Nanobody side chains against PII interaction protein X

An asparagine in a short loop stands out at this site on PII interaction protein X from Cyanophyceae: it sits between a proline and a phenylalanine, a polar group amid ring-shaped side chains. The binder is a 122-residue nanobody. All structures and outcomes here are computed, with a model's rating of the predicted interface, and no laboratory measurement, deciding whether a mutation helps or hurts.

Target sequence: MSTETYLNHPNFGLLFRICLVGEGKELFATLYAHRLFFLVSSGPNGLSFEPTGRVEAKQLIEQRLRMIRRTGQQIEYDQLQKAYKQAF

Starting nanobody: EVQLQASGGGLVQAGGSLRLSCAASGSNFITLSMAWYRQSPGKERELVAKSTGWNTNYADSVKGRFTISNDAAKNTVDLQMNSLKPEDTAVYYCNAKLVLVDDDDVKKEDVWGQGTQVTVSS

A model of the two together, with the target as the first chain:
């Protein structure tokens, strides 16, 4: 799936991209409404949005941070760590 | 507690139009999708139209005649039914799949409204 920084969902409002989660799924969060997290993936009929709990979202971000630290991707690591601290 | 209230049914002649409306009420929820189903006597309940806000889906038998519209600000979904046929006679039910906003958890709910009778005479 192509990566987008923001999505404007008719029901959920503005969502911002947090990180890749795996197998074509990306984690997004609401920007200004209730803090909700969504796993976003591509399907035959376009994008699919699955609500994800805060604890699960935190764990997914922590897993991603460990992976990108292992591969030495410093810019992505710094950006995601900042997003993590702002969200949690 | 979230409740659905449907309105707009009634009796109409073939070729006519009706507009059904369904409103979700309550506090602390976000709507994932809203849909209309129908059930004729002796048949199973079938999907008529569904809106996720991002996508819409229609049963083949109503494509081109029915239009679902979603208003997220009002938490309502309407079904505009045009070119009605006697075969469209059924009890119509609205359905919402939603997330209850709670602490750190996602609580999904599947809520149904009371049925509304639509009768299309020849």
């Amino acid at each position: 799936m192509s990566t987008e920084t923001y999505l404007n969902h008719p029901n959920f409002g503005l969502l911002f991209r947090i990180c890749l989660v795996g197998e074509g799924k990306e984690l997004f969060a609401t920007l200004y409404a209730h803090r909700l997290f969504f796993l976003v993936s591509s399907g035959p009929n376009g994008l699919s949005f699955e609500p994800t709990g805060r604890v699960e979202a935190k764990q997914l971000i922590e897993q991603r941070l460990r992976m990108i630290r292992r591969t030495g991707q410093q810019i992505e690591y710094d950006q995601l760590q900042k997003a993590y601290k702002q969200a949690f | 507690e979230v409740q659905l209230q449907a309105s707009g049914g009634g009796l109409v002649q073939a070729g006519g139009s009706l507009r059904l409306s369904c409103a979700a009420s309550g506090s602390n929820f976000i709507t994932l999708s809203m849909a209309w189903y129908r059930q004729s006597p002796g048949k199973e309940r079938e999907l008529v139209a569904k809106s996720t806000g991002w996508n819409t889906n229609y049963a083949d038998s109503v494509k081109g005649r029915f239009t679902i519209s979603n208003d997220a600000a009002k938490n309502t979904v309407d079904l505009q039914m045009n070119s009605l046929k006697p075969e469209d006679t059924a009890v119509y039910y609205c359905n919402a799949k939603l997330v209850l906003v709670d602490d750190d958890d996602v609580k999904k709910e599947d809520v149904w409204g009371q049925g509304t009778q639509v009768t299309v005479s020849s």

Numbering runs sequentially along each chain, without an antibody scheme. The asparagine is target N11, which initially hydrogen-bonds with the nanobody's CDR1, CDR2 and framework. Each step mutates the working design, the best so far, and is compared with it. Mutations always refer to the binder.

1. What does I30L+T31I+T52D+V101L do? In CDR1, I30 rests on target F12 and L36. Binder T31 and T52 (CDR2) make backbone hydrogen bonds to target N11, and V101 (CDR3) meets target H34. The set is expected to make little difference and is dropped. Binder D52 keeps its bond and L101 adds target L36, but L30 leaves that leucine, I31 loses its bond, and binder D104 loses a backbone bond to target R54. Gains and losses may cancel.

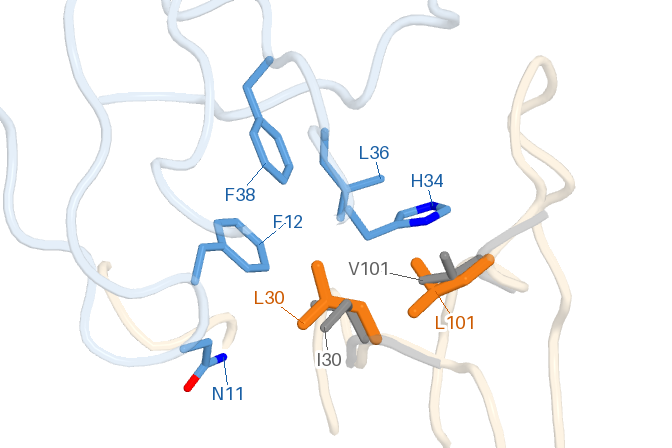
I30L and V101L near target F12, H34 and L36, with old side chains gray, new ones orange and target residues blue. Only one of the repeated predictions is pictured each time, with dashes for its possible hydrogen bonds; the text goes by what most predictions agree on, which may be fewer bonds.

2. How does W54V fare? This CDR2 tryptophan lies against target H9, P10, L47 and F49. The mutation is expected to hurt, and the model cannot place the variant reliably. A small valine probably cannot cover a patch that the broad indole spans.

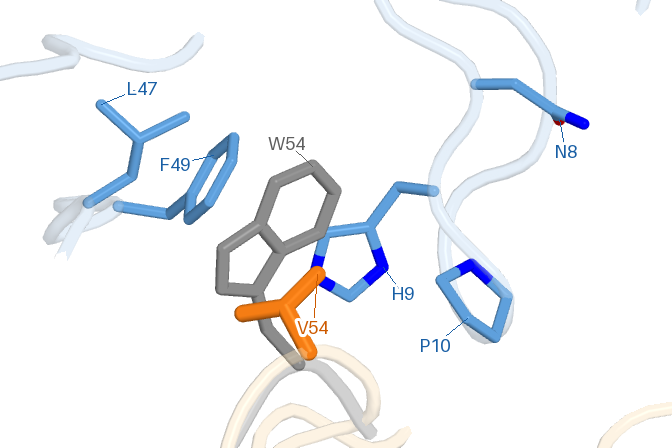
W54V beside target H9, P10, L47 and F49.

3. What follows from V106L? In CDR3, V106 fits against target P51, T52 and G53. Leucine is expected to hurt badly, and no dependable binding geometry emerges. This stretch of target may leave room for a compact side chain but not a longer one.

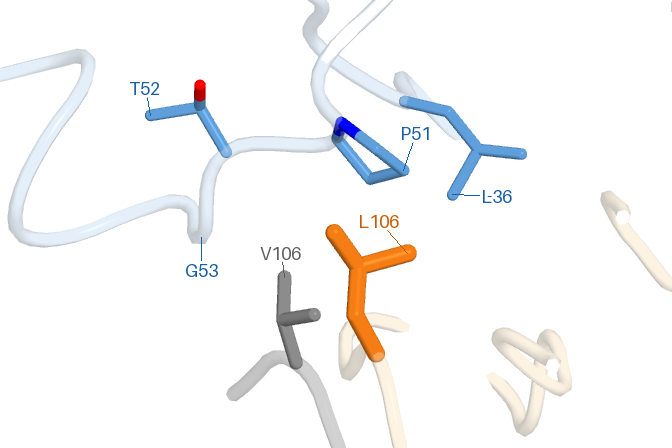
V106L next to target P51, T52 and G53.

4. What about T52A+G53N+D104P+V106S? Binder T52 bonds to target N11, and binder G53 grazes target P10 and N11. D104 has a backbone bond and a salt bridge to target R54, while V106 covers target P51 through G53. Together these are expected to hurt severely, leaving the placement uncertain. Proline lacks both aspartate's charge and its backbone NH, and serine offers less nonpolar surface than valine, but no single mutation can be blamed.

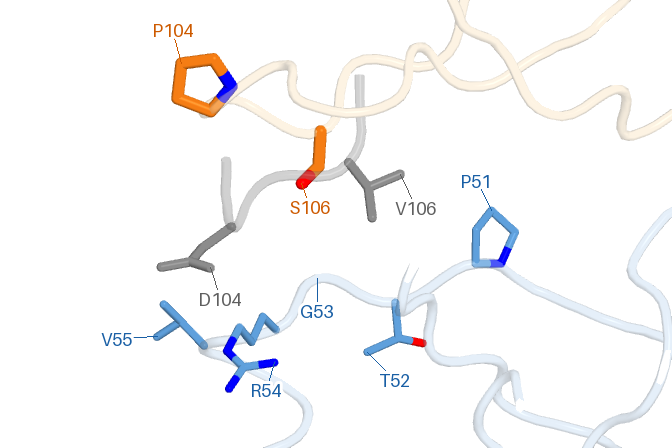
V106S and D104P, laid onto the earlier design's pose, near target P51, G53 and R54.

5. What does I30L do alone? Binder I30 contacts target F12 and L36. No real change is expected, so the starting sequence remains the working design. Leucine keeps both partners, although framework A72 slips off target N11. The patch appears to accept either isomer.

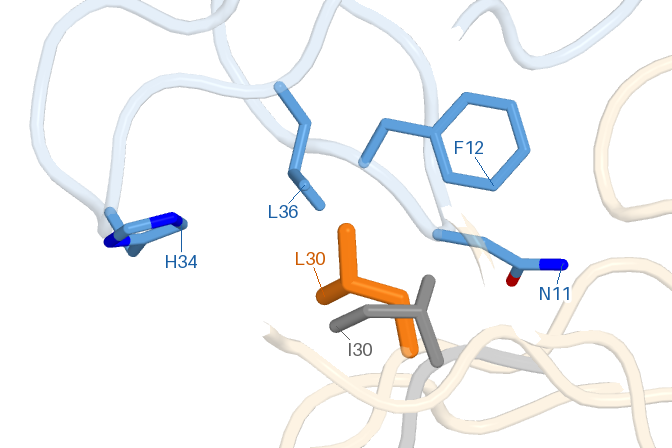
I30L beside target F12 and L36.

6. How does W54Y compare? The binder's tryptophan covers target H9, P10, L47 and F49. Tyrosine is expected to hurt, and the model settles on no reliable arrangement. Aromatic character alone seems insufficient: as with valine, the likely shortfall is the size and shape of the double ring.

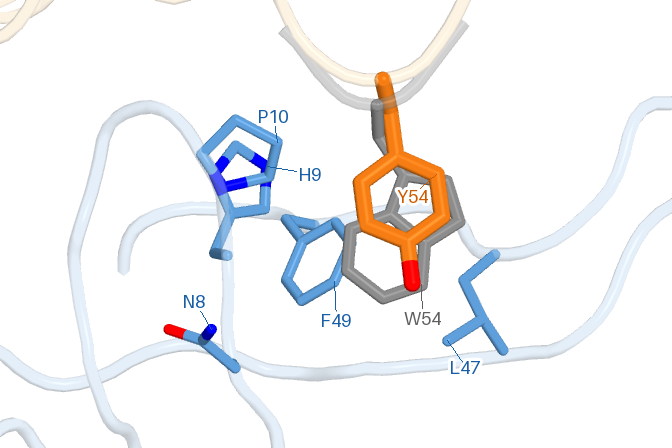
W54Y near target H9, P10, L47 and F49.

7. What comes of N28G+I30L+T31I+V101A? In CDR1, N28 has no lasting target contact, I30 meets target F12 and L36, and T31 bonds to target N11. V101 rests on target H34. The combination is expected to help and becomes the working design. L30 and I31 preserve their contacts, G28 makes none, and A101 only brushes H34. Binder D104 gains a backbone bond to target V55, while A72 and V99 loosen from target N11 and P51. Smaller residues may let the loops settle differently; I30L was neutral alone, and the other mutations are not isolated.

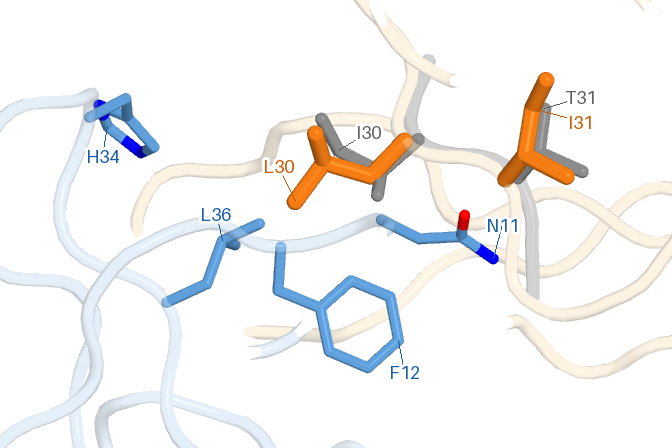
I30L and T31I near target N11, F12 and L36.

8. What is the effect of E109Y? This CDR3 glutamate makes no consistent contact with the target. Tyrosine is expected to help, and it is carried forward. Y109 also stays clear of the target, but binder D104 now hydrogen-bonds to target H34 and lies against R54, giving up its bond to V55. The benefit is probably indirect, through the shape or charge of CDR3.

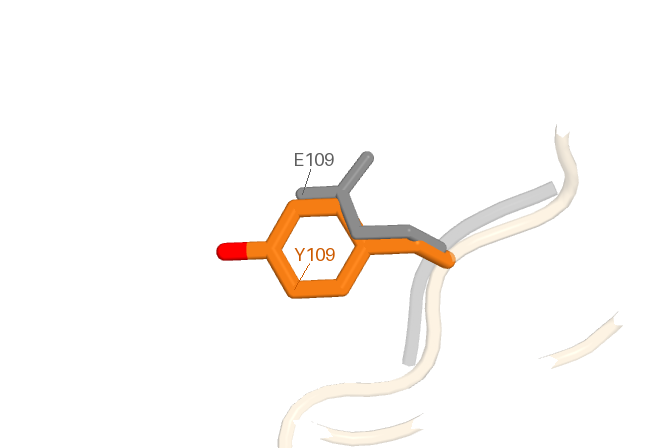
E109Y, with no target residue close enough to draw.

9. Where does T52Q+W54R+N55L+D102G lead? In CDR2, T52 bonds to target N11, W54 covers the patch from target H9 and P10 to L47 and F49, and N55 bonds to the backbone of target N45. In CDR3, D102 has a backbone bond to target H34 and leans on it. The set is expected to hurt greatly, and the complex cannot be modelled with confidence. Arginine brings charge to a largely nonpolar patch and leucine's side chain cannot hydrogen-bond, though their individual costs are unknown.

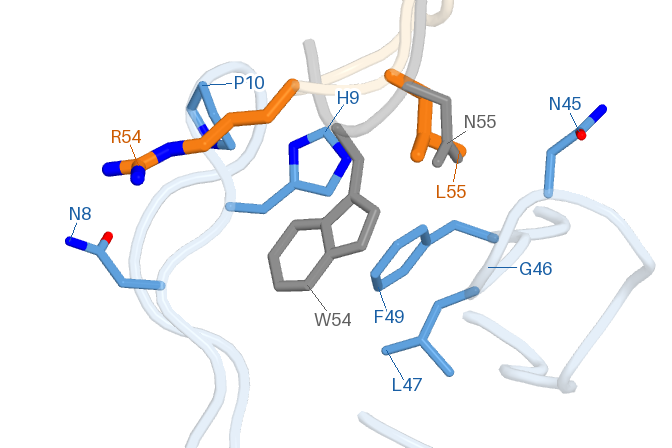
W54R and N55L, laid onto the earlier design's pose, near target H9, P10, N45, L47 and F49.

10. How does L30F+L100I+D104G+D105E turn out? Binder L30 sits on target F12 and L36. In CDR3, L100 skims target L36, D104 engages target H34 and R54, and D105 grazes target G53. These mutations are expected to hurt a great deal. F30 keeps its partners, I100 loses touch, and E105 stays marginal. G104 makes backbone bonds to target R54 and V55 but loses the H34 bond and the packing on R54, and binder D102 stops leaning on H34. A weaker hold by CDR3 is a plausible cause.

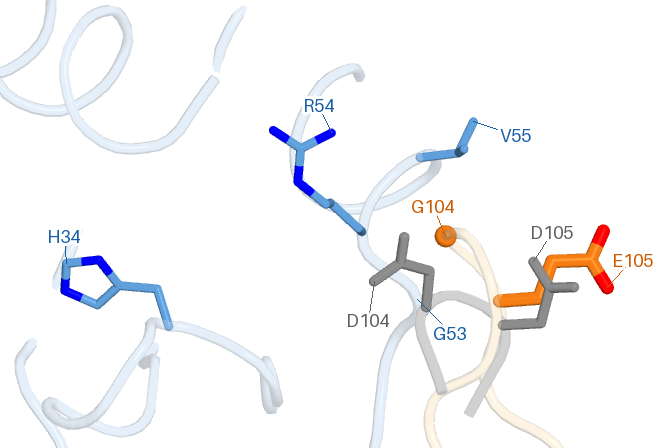
D104G and D105E near target H34, G53 and R54.

11. What happens with D105S? Binder D105 only brushes target G53. Serine is expected to hurt. It has no steady contact, and neighbouring D104 loses its hydrogen bond to target H34. The aspartate may therefore serve mainly to position its neighbour.

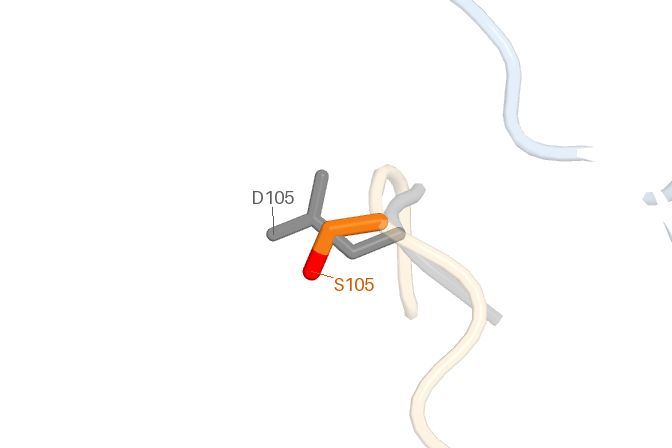
D105S, with no target residue near enough to show.

12. What does I31H+L32E+A101Q+D103E bring? In CDR1, I31 has a backbone bond to target N11, and L32 nestles against target F12 and P51. In CDR3, A101 and D103 lightly touch target H34 and L36. The group is expected to hurt sharply, with no trustworthy placement. Burying glutamate between phenylalanine and proline would be costly, which makes L32E a suspect, although it is not tested alone.

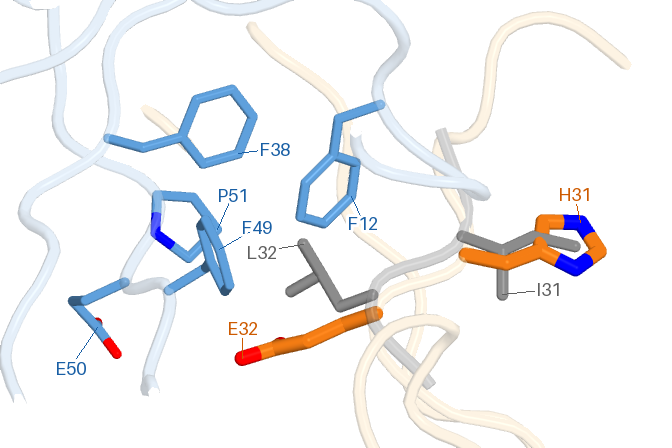
L32E and I31H near target F12, F38 and P51.

13. Does N57E change anything? This CDR2 asparagine has no persistent target contact. The mutation is expected neither to help nor to hurt, and it is not kept. Glutamate finds no partner either, so the added charge probably lies too far from the interface to matter.

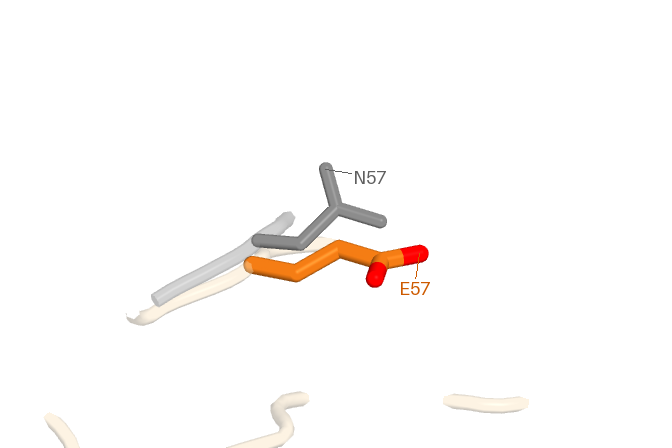
N57E, with no target residue within drawing range.

14. What results from W54I+A101L+D102E+D105E? Binder W54 covers target H9, P10, L47 and F49. A101 skims target H34 and L36, D102 holds H34, and D105 grazes target G53. The set is expected to hurt heavily. L101 presses closer to H34 and L36 and E105 remains marginal, but I54 misses L47 and E102 loses contact. Binder I31 also loses its bond to target N11, and D104 its H34 bond and R54 packing. Losses across the binding loops seem to outweigh the local gain.

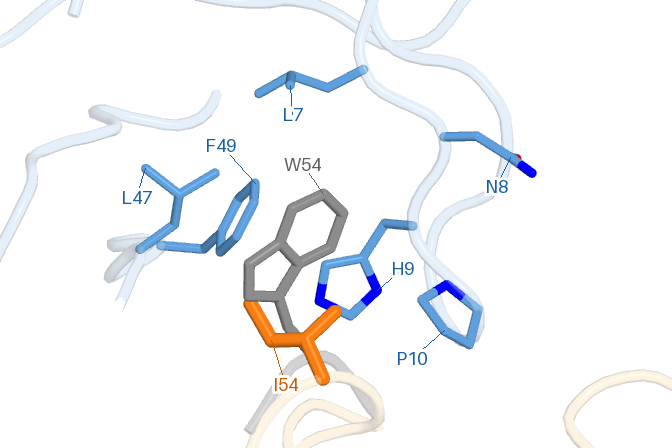
W54I beside target H9, P10, L47 and F49.

15. What does D105E do by itself? Binder D105 makes only glancing contact with target G53. Glutamate is expected to hurt badly. It still grazes G53, but binder D104 loses its bond to target H34, as it did with serine. Since the charge is unchanged, aspartate's exact geometry seems to matter, though the contacts do not explain why glutamate costs more than serine. This mutation could account for much of the damage in steps 10 and 14.

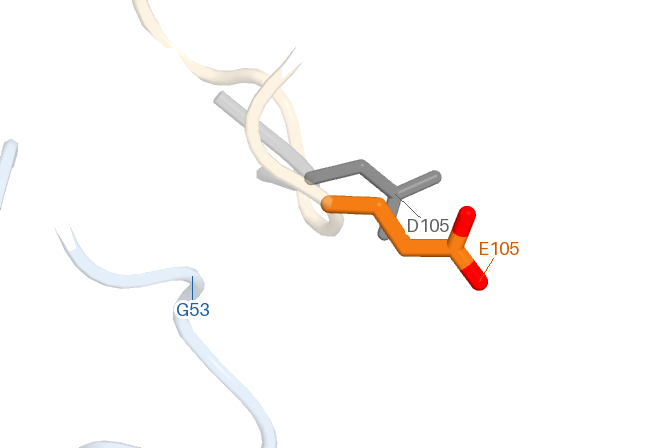
D105E next to target G53.

16. How does W54V fare in the present working design? The tryptophan still lies on target H9, P10, L47 and F49. Here valine is expected to hurt severely. It reaches H9, P10 and F49 but, like isoleucine, misses L47. Binder N55 loses its bond to target N45, and D104 loses its H34 bond and R54 packing. The large ring probably helps seat the whole nanobody.

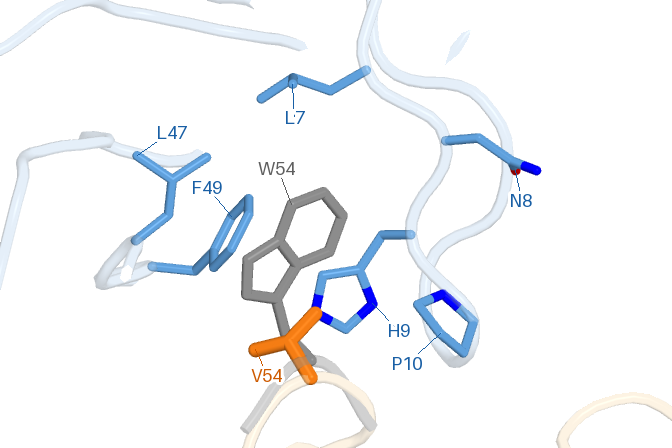
W54V among target H9, P10, L47 and F49.

17. What about V99I? In the working design, this CDR3 valine only just reaches target P51. Isoleucine is expected to help and is kept. It sits firmly against the proline, probably because its extra carbon closes a small gap while retaining valine's branched shape.

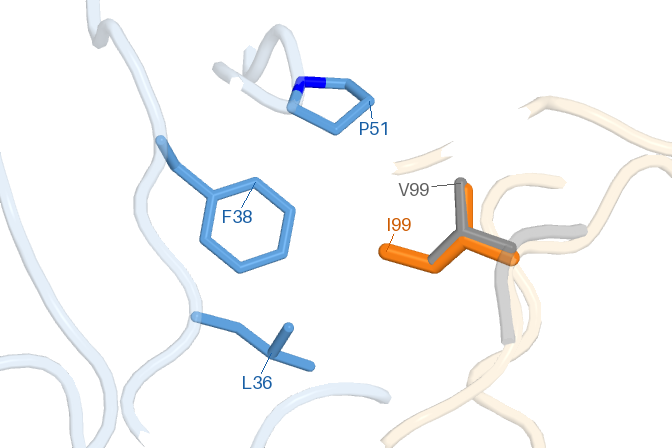
V99I near target L36, F38 and P51.

The best design overall carries N28G+I30L+T31I+V99I+V101A+E109Y. It is predicted to be far better than the start, with moderate confidence in the modelled interface. In that model, binder L30 also reaches target Y32, and binder K108 rests on target P51 and forms a salt bridge with target E50.

Final nanobody: EVQLQASGGGLVQAGGSLRLSCAASGSGFLILSMAWYRQSPGKERELVAKSTGWNTNYADSVKGRFTISNDAAKNTVDLQMNSLKPEDTAVYYCNAKLILADDDDVKKYDVWGQGTQVTVSS

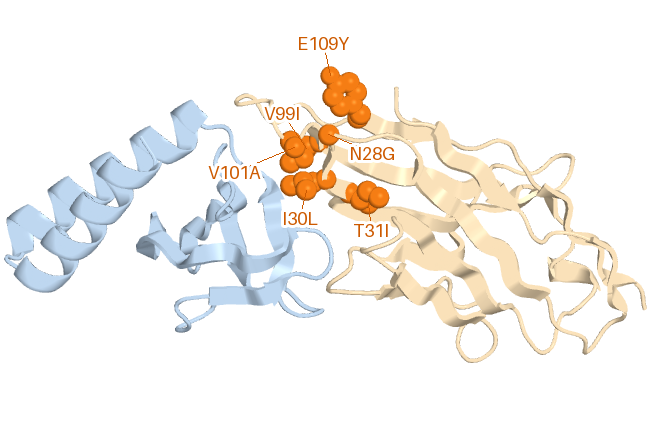
The whole final complex, with the target pale blue, the binder pale orange and side chains that differ from the start as orange spheres.

Against this target, the predictions favor nonpolar side chains of well-matched size. Target H9, P10, L47 and F49 call for tryptophan at binder position 54. Target F12 and L36 accept leucine or isoleucine at 30. Around target P51, the preferred binder residues are isoleucine at 99 and valine at 106, alongside the retained leucine at 32.

The favored design also keeps backbone hydrogen bonds from binder positions 31 and 52 to target N11, a bond from framework N70 to that same asparagine, and one from binder N55 to target N45. At target H34 and R54, the predictions favor aspartate at binder 104, apparently supported by aspartate at 105 and tyrosine at 109. They argue against shrinking binder W54, lengthening V106 or replacing D105, even with glutamate, and more tentatively against putting charge on the nonpolar patches.